Biochemist: The target is a putative Se/S carrier protein-like domain-containing protein from Lachnospiraceae.

Target sequence: MREKKEKLVVSFLTTTQAMAAEKYCQSNQIPGRLIPLPSEISAECGIAWCTGLEEEERICQVIQDGGIQATGIHRVYLYE

Starting antibody Fv: VH: EVQLVESGGGLVQPGGSLRLSCAASGFTKISTRSHWVRQAPGKGLEWVGLILLFIPGTIYDPKFQDRATISADNSKNTAYLQMNSLRAEDTAVYYCARQTLNNVWYWGQGTLVTVSS VL: DIQMTQSPSSLSASVGDRVTITCRASRDISNYLNWYQQKPGKAPKVLIYYTDNLEEGVPSRFSGSGSGTDYTLTISSLQPEDFATYYCLQSYISPKTFGQGTKVEIK

The two are predicted to dock like this:
């Protein structure tokens, strides 16, 4: 059974920044995955980082500490 | 010395709107979020929402989401709360608070909003 | 939403008494728990952040402890200036939520 769950989605300035964020999160054992940028956030093509709501504090820390050029953080309902 | 100064409170009729400002100065620690919290007379603290200060993003308590808007102007070190469709139950002191990297919240002195016919 | 249950709601104590206030979260908040003091007509003031870190300038009679869902603020020797209402705050997951407060009255 497929159902949507609320997820924390981080958008980035460039694909390179999205990949840097993935690498940084993996190094810090923060769960999540890269996804296509949801159309609810932007009509443009792109890549975003998707993680659980419980990771809010850690993902903010990673972005600041890693110097990651994120363009936003969003709550979006997505299929798991 | 850290200072947060709220302004924009006062008397508002039911159905009206409030627009509050929170000007920050004197912070030496990096601020990550600005929060709005309210306190009805004689009651406890109620979180309204936050805005991220280092990237775009807002999060609201669902009970306010349809009528509250939080914004910030980083060049002025100021956060704002707009809230529409006010009711008597929205009468409260509205505080802003700044959250630093170590999760400490520093609070302003508050501004009173009274919603009365 | 994470519910924060604070107890007691109020207490009366004498100067010099040891006072203990507890907060219980409805789920694990991973030590993202702060304690605030609010005096009548004033804004809340931080005492303890991240469970057990004392804010600079706060007297050492204040201490915090806990983990998981259960957290405690202790005042080791109550002073007249500690008459106030105390709140816990979880900052782990939005919406951020407060305990309902504990009013401490001096006999």
């Amino acid at each position: 059974m497929r159902e949507k769950k609320e997820k924390l989605v981080v958008s980035f300035l460039t694909t390179t920044q999205a990949m840097a964020a993935e690498k940084y999160c993996q190094s810090n054992q923060i769960p999540g995955r890269l996804i296509p940028l949801p159309s609810e956030i932007s009509a443009e093509c792109g890549i975003a980082w998707c993680t659980g709501l419980e990771e809010e504090e850690r993902i903010c820390q990673v972005i600041q500490d890693g110097g990651i050029q994120a363009t936003g953080i969003h709550r979006v309902y997505l299929y798991e | 010395e850290v200072q947060l100064v709220e302004s924009g409170g006062g008397l508002v009729q039911p159905g009206g709107s409030l627009r509050l400002s929170c000007a920050a100065s004197g912070f030496t620690k990096i601020s990550t979020r600005s929060h709005w919290v309210r306190q009805a007379p004689g009651k406890g603290l109620e979180w309204v929402g936050l805005i991220l200060l280092f990237i775009p993003g807002t999060i609201y308590d669902p009970k306010f989401q349809d009528r509250a808007t939080i914004s910030a102007d980083n060049s002025k070190n100021t956060a704002y709360l707009q809230m529409n469709s006010l009711r008597a139950e929205d009468t409260a002191v509205y505080y802003c608070a700044r959250q630093t990297l170590n999760n400490v919240w520093y609070w302003g002195q508050g501004t009173l909003v009274t919603v009365s016919s | 939403d994470i519910q924060m249950t604070q107890s007691p709601s109020s207490l009366s104590a004498s100067v010099g008494d040891r006072v203990t206030i507890t907060c219980r979260a409805s789920r694990d908040i991973s030590n993202y728990l702060n304690w605030y003091q609010q005096k009548p007509g004033k804004a809340p003031k931080v005492l303890i952040y991240y469970t057990d870190n004392l804010e600079e300038g706060v007297p050492s009679r204040f201490s915090g402890s806990g983990s998981g869902t259960d957290y405690t603020l202790t005042i080791s020797s109550l002073q007249p200036e500690d008459f106030a209402t105390y709140y816990c705050l979880q900052s782990y997951i939005s919406p951020k939520t407060f305990g309902q407060g504990t009013k401490v009255e001096i006999k």

Structural biologist: All structures and outcomes here are computational predictions, with no experiment to confirm them.

Biochemist: Number each chain sequentially, with H: for heavy, L: for light and no prefix for the target. What does H:I30K, in CDR-H1, do?

Structural biologist: The start has no reliable pose, so H:Ile30's contacts are unknown. The edit ranks better, giving us the working design. H:Lys30 makes no stable target contact, leaving the gain unexplained.

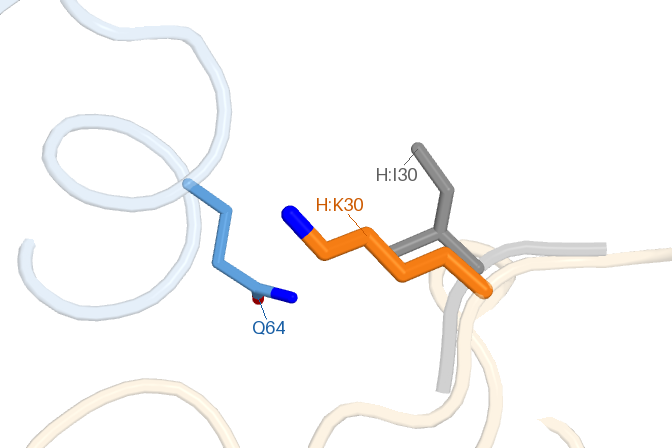
H:I30K near Gln64, with old side chains gray, new ones orange and target residues blue. Only one of the repeated predictions is pictured each time, with dashes for its possible hydrogen bonds; the description keeps to bonds found in a majority of the models.

Biochemist: What about L:Y32A with L:K96R?

Structural biologist: L:Tyr32 rests against Glu57, and L:Lys96 forms salt bridges with Glu56 and Glu57. The pair ranks worse. Arginine keeps both bridges, but alanine loses touch with the target. That lost packing may matter, though the edits aren't separated.

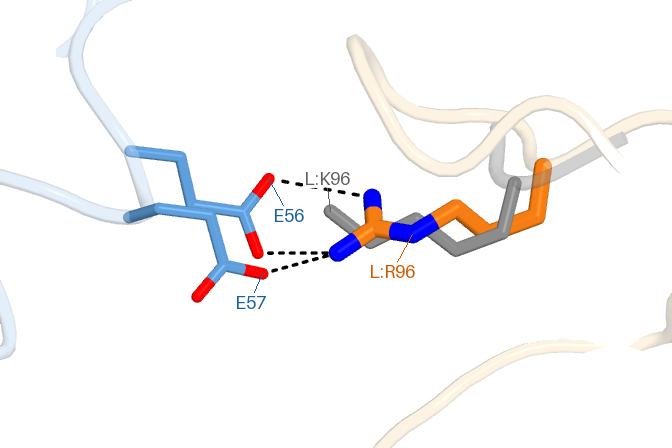
L:K96R with Glu56 and Glu57.

Biochemist: And L:R27G, in CDR-L1?

Structural biologist: L:Arg27 has no lasting contact with the target. Computed binding is essentially unchanged, so we keep the working design. Glycine makes no contact either, suggesting this side chain contributes little.

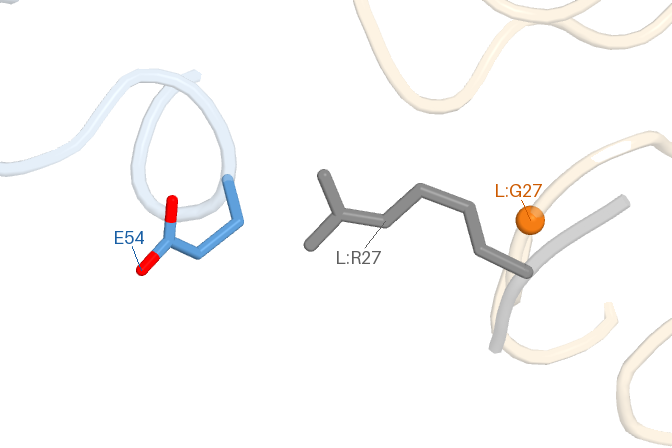
L:R27G and the target's Glu54.

Biochemist: Suppose L:K96R comes with L:E55A?

Structural biologist: L:Lys96 bridges the two glutamates, while L:Glu55 doesn't engage the target. Computed binding goes down. The bridges survive and H:Gln99 gains a hydrogen bond to Glu57, so the contacts don't explain it. Arginine is common to both setbacks, but never appears alone.

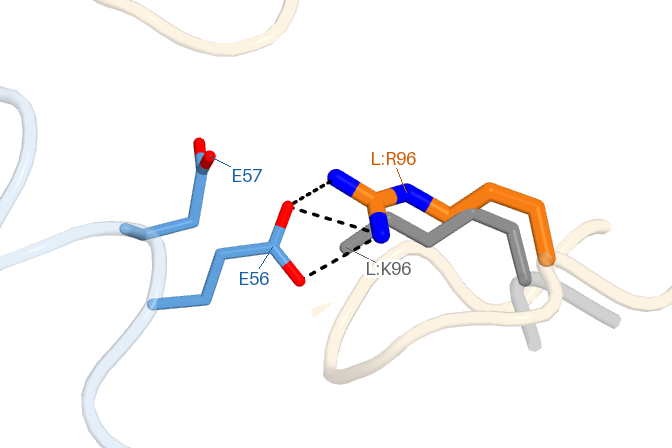
L:K96R beside Glu56 and Glu57.

Biochemist: How do H:L52F and L:Y92R fare?

Structural biologist: H:Leu52, in CDR-H2, touches Ile73, and L:Tyr92, in CDR-L3, touches Glu54. This ranks far better and becomes the working design. H:Phe52 spans Ile73 on a strand and Glu56 and Cys60 on a helix, while L:Arg92 lies against Glu54. CDR-H3 gains contacts with Glu57 and Gln61, though a few others disappear. The larger ring may fill space better, and arginine may suit the acidic surface; either could be responsible.

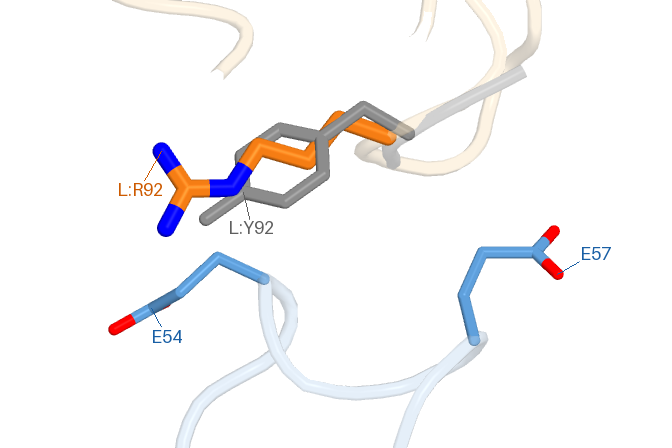
L:Y92R with Glu54 and Glu57.

Biochemist: What happens with H:R33W?

Structural biologist: H:Arg33, in CDR-H1, forms salt bridges with Glu56 and Glu57. Computed binding falls sharply. Tryptophan leans on Glu57 and Cys60, but the bridges vanish, as does H:Phe52's contact with Glu56. A neutral ring apparently cannot replace positive charge here.

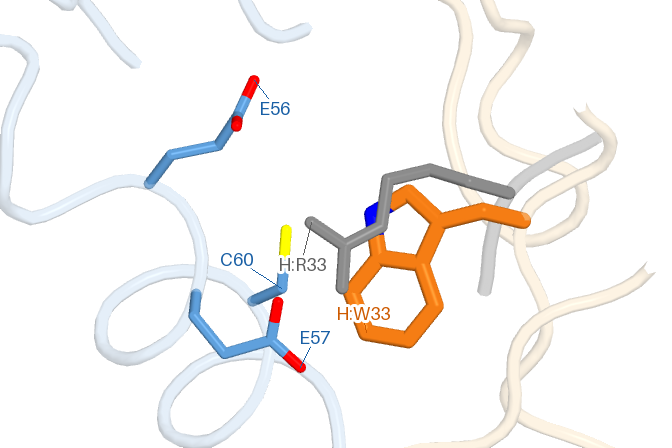
H:R33W with Glu56, Glu57 and Cys60.

Biochemist: Take H:F52W, H:I59L and L:S94D together.

Structural biologist: H:Phe52 covers Glu56, Cys60 and Ile73, and H:Ile59 sits against Arg75. L:Ser94 hydrogen-bonds to Glu56 and, through backbone, to Arg75. The design ranks far worse, with no dependable pose. Aspartate might repel Glu56, or tryptophan might be too bulky, but neither is isolated.

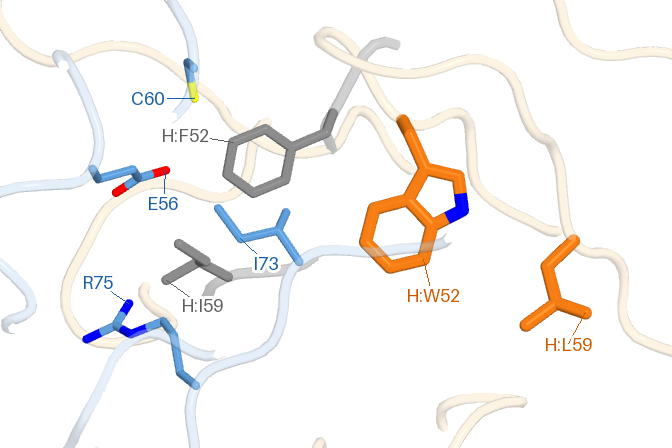
H:F52W and H:I59L with Glu56, Cys60, Ile73 and Arg75.

Biochemist: What of H:P56M, H:T58S and L:Y32W?

Structural biologist: H:Pro56 nestles against Thr71 and shares a backbone hydrogen bond with Ile73. H:Thr58 has no stable contact, and L:Tyr32 meets Glu57. Computed binding drops steeply. Tryptophan still reaches Glu57 and serine stays uninvolved, but methionine loses both of proline's contacts, and H:Phe54 leaves Cys60. Proline may shape CDR-H2 to fit the target's strand.

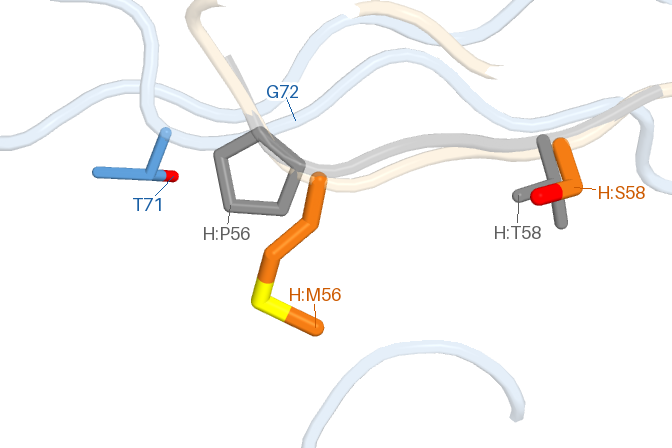
H:P56M and H:T58S with Thr71 and Gly72.

Biochemist: And H:R33Y, H:L50V and L:Y32F?

Structural biologist: H:Arg33 bridges the glutamate pair, H:Leu50 grazes Glu56, and L:Tyr32 rests on Glu57. Together the edits rank much worse. H:Tyr33 hydrogen-bonds to Glu56 and lies against both glutamates and Cys60. Valine falls out of reach, while phenylalanine still touches Glu57. Losing the charge is the likeliest cause, and a new salt bridge from L:Arg92 to the target's Glu55 doesn't compensate.

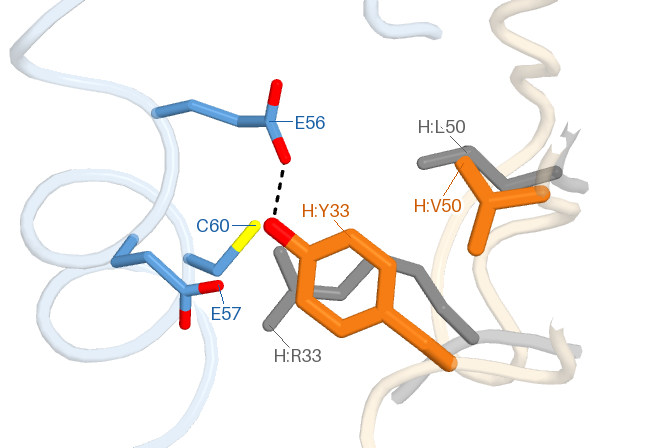
H:R33Y and H:L50V with Glu56, Glu57 and Cys60.

Biochemist: What if H:R33W is paired with H:F52Y?

Structural biologist: These replace the arginine bridging Glu56 and Glu57 and the ring covering Glu56, Cys60 and Ile73. Computed binding goes down, though less than with H:R33W alone. Both new residues hydrogen-bond to Glu56, and H:Thr32 gains contacts with Cys60 and Gln64, perhaps softening the loss of the bridges.

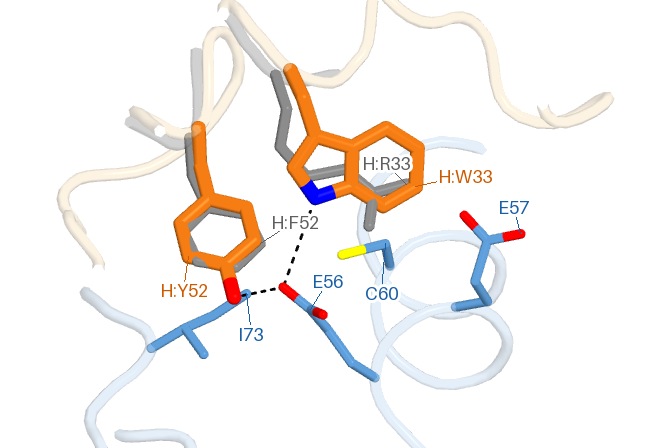
H:F52Y and H:R33W with Glu56, Glu57, Cys60 and Ile73.

Biochemist: How about H:K30Y with H:G57W?

Structural biologist: In the working design, H:Lys30 now lies against Gln64, and H:Gly57 just brushes Ile73. The result ranks far worse and has no trustworthy pose. Tryptophan could crowd the strand or distort a turn that needs glycine, but removing the lysine could also matter.

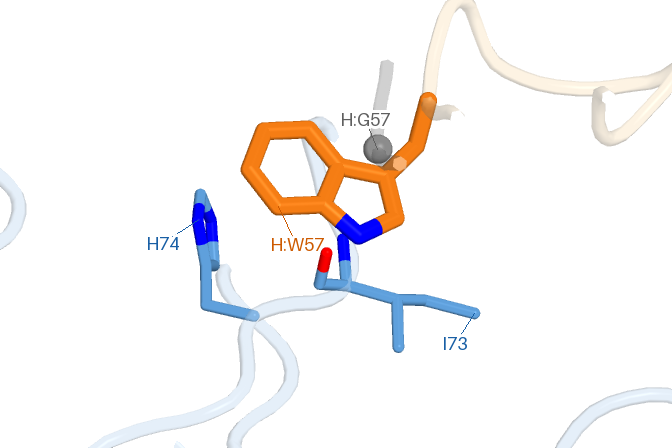
H:G57W with Ile73 and His74.

Biochemist: Consider H:I59V, H:L101F and L:K96Q.

Structural biologist: H:Ile59 touches Arg75, H:Leu101 touches Gln61 and Gln64, and L:Lys96 forms a salt bridge with Glu56. Computed binding plunges, and the pose becomes uncertain. Glutamine cannot form that bridge, although the two reshaped hydrophobic side chains may share the blame.

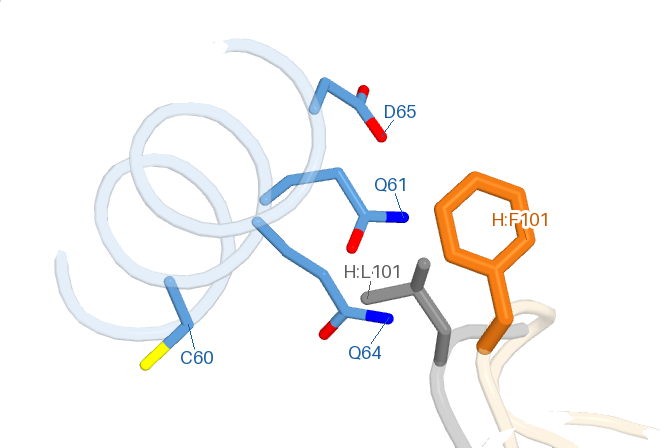
H:L101F with Cys60, Gln61, Gln64 and Asp65.

Biochemist: What do H:P56R and L:K96S do?

Structural biologist: H:Pro56 holds the strand at Thr71 and Ile73, and L:Lys96 pairs with Glu56. This ranks far worse, with no reliable pose to inspect. Losing the rigid proline, the charge partner for Glu56, or both could account for it.

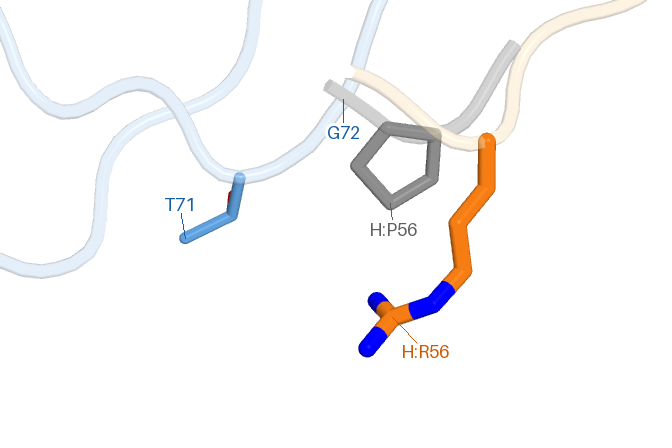
H:P56R with Thr71 and Gly72, the variant overlaid on the working design's pose.

Biochemist: And L:S91T, in CDR-L3?

Structural biologist: L:Ser91 only skims Glu57. The ranking holds about level, and the working design stays. Threonine's contact is equally faint, so one extra methyl seems to change little.

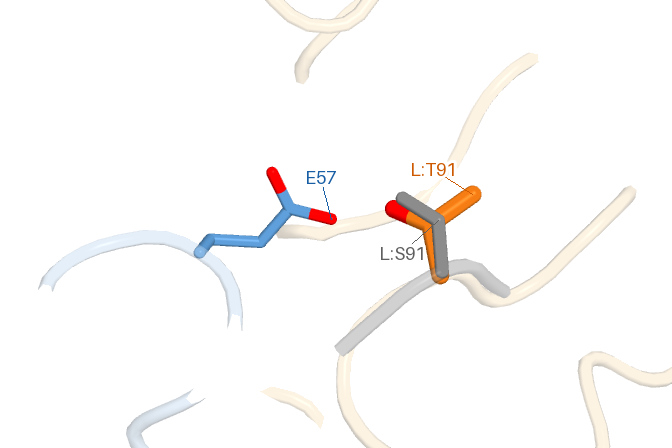
L:S91T with Glu57.

Biochemist: What does H:F52Y do alone?

Structural biologist: H:Phe52 sits against Glu56, Cys60 and Ile73. Computed binding goes down. Tyrosine keeps all three contacts and adds a hydrogen bond to Glu56, while H:Leu101 loses Gln61. The hydroxyl may cost more to bury than its bond repays, or nudge the fit.

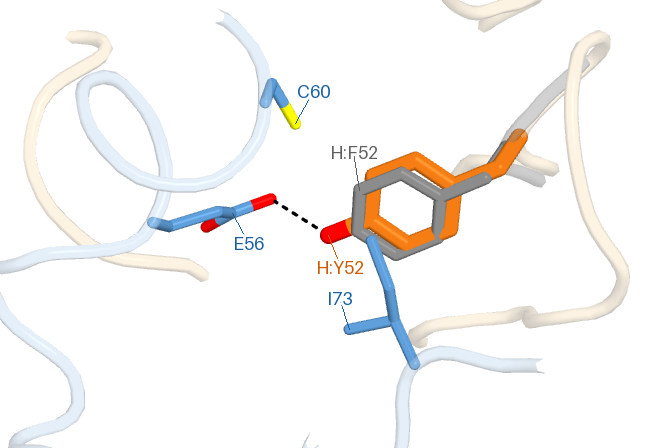
H:F52Y with Glu56, Cys60 and Ile73.

Biochemist: How about H:R33K, H:V104P and L:S91Y?

Structural biologist: H:Arg33 bridges both glutamates, H:Val104 in CDR-H3 has no stable target contact, and L:Ser91 skims Glu57. The combination ranks better and becomes the working design. H:Lys33 keeps both bridges and also lies along Glu56. L:Tyr91 settles against Glu57, proline makes no contact, and L:Ile93 loses Leu53. Preserved charge with fuller packing may explain the gain, but no single edit can be credited.

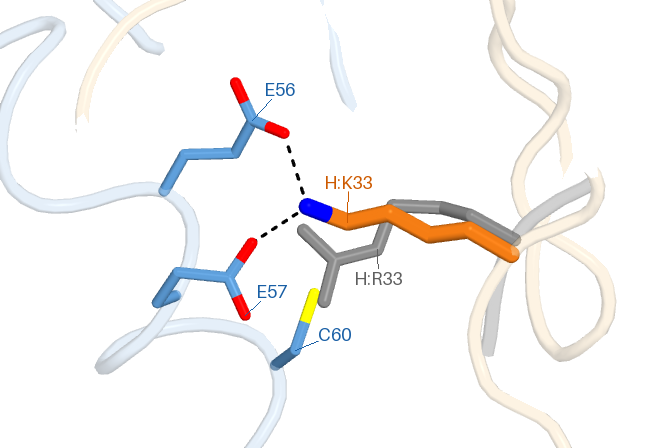
H:R33K with Glu56, Glu57 and Cys60.

Biochemist: Which design is best overall?

Structural biologist: That one, carrying H:I30K, H:R33K, H:L52F, H:V104P, L:S91Y and L:Y92R. It ranks far better than the start, and its interface is predicted with confidence.

Final sequence: VH: EVQLVESGGGLVQPGGSLRLSCAASGFTKKSTKSHWVRQAPGKGLEWVGLIFLFIPGTIYDPKFQDRATISADNSKNTAYLQMNSLRAEDTAVYYCARQTLNNPWYWGQGTLVTVSS VL: DIQMTQSPSSLSASVGDRVTITCRASRDISNYLNWYQQKPGKAPKVLIYYTDNLEEGVPSRFSGSGSGTDYTLTISSLQPEDFATYYCLQYRISPKTFGQGTKVEIK

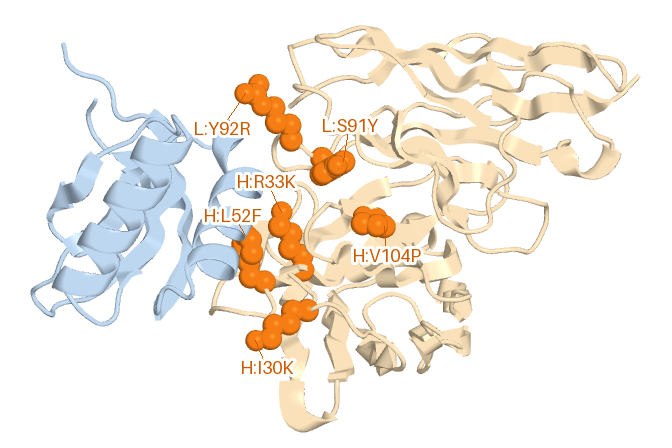
The final complex, with the target pale blue, the binder pale orange and side chains that differ from the start as orange spheres.

Biochemist: So what does this target want from a binder?

Structural biologist: The predictions favor positive charge facing its acidic helix: H:Lys33 for Glu56 and Glu57, and L:Lys96 for Glu56. Around them, H:Gln99 and L:Ser94 supply hydrogen bonds, L:Tyr32 and L:Tyr91 put rings against Glu57, and L:Arg92 and L:Ile93 cover Glu54.

They also favor hydrophobic side chains alongside. H:Phe52 spans helix and strand, while H:Phe54 and H:Leu101 cover the helix around Cys60. H:Ile55, H:Pro56 and H:Ile59 follow the stretch from Ala70 to Arg75, with a backbone hydrogen bond from H:Pro56 to Ile73.

The clearest things to avoid are a neutral ring in place of H:Lys33 and a hydroxyl on H:Phe52. Replacing H:Pro56, H:Gly57, H:Ile59 or L:Lys96 also looks risky, though those positions only change alongside others. Extra contacts alone don't guarantee stronger predicted binding.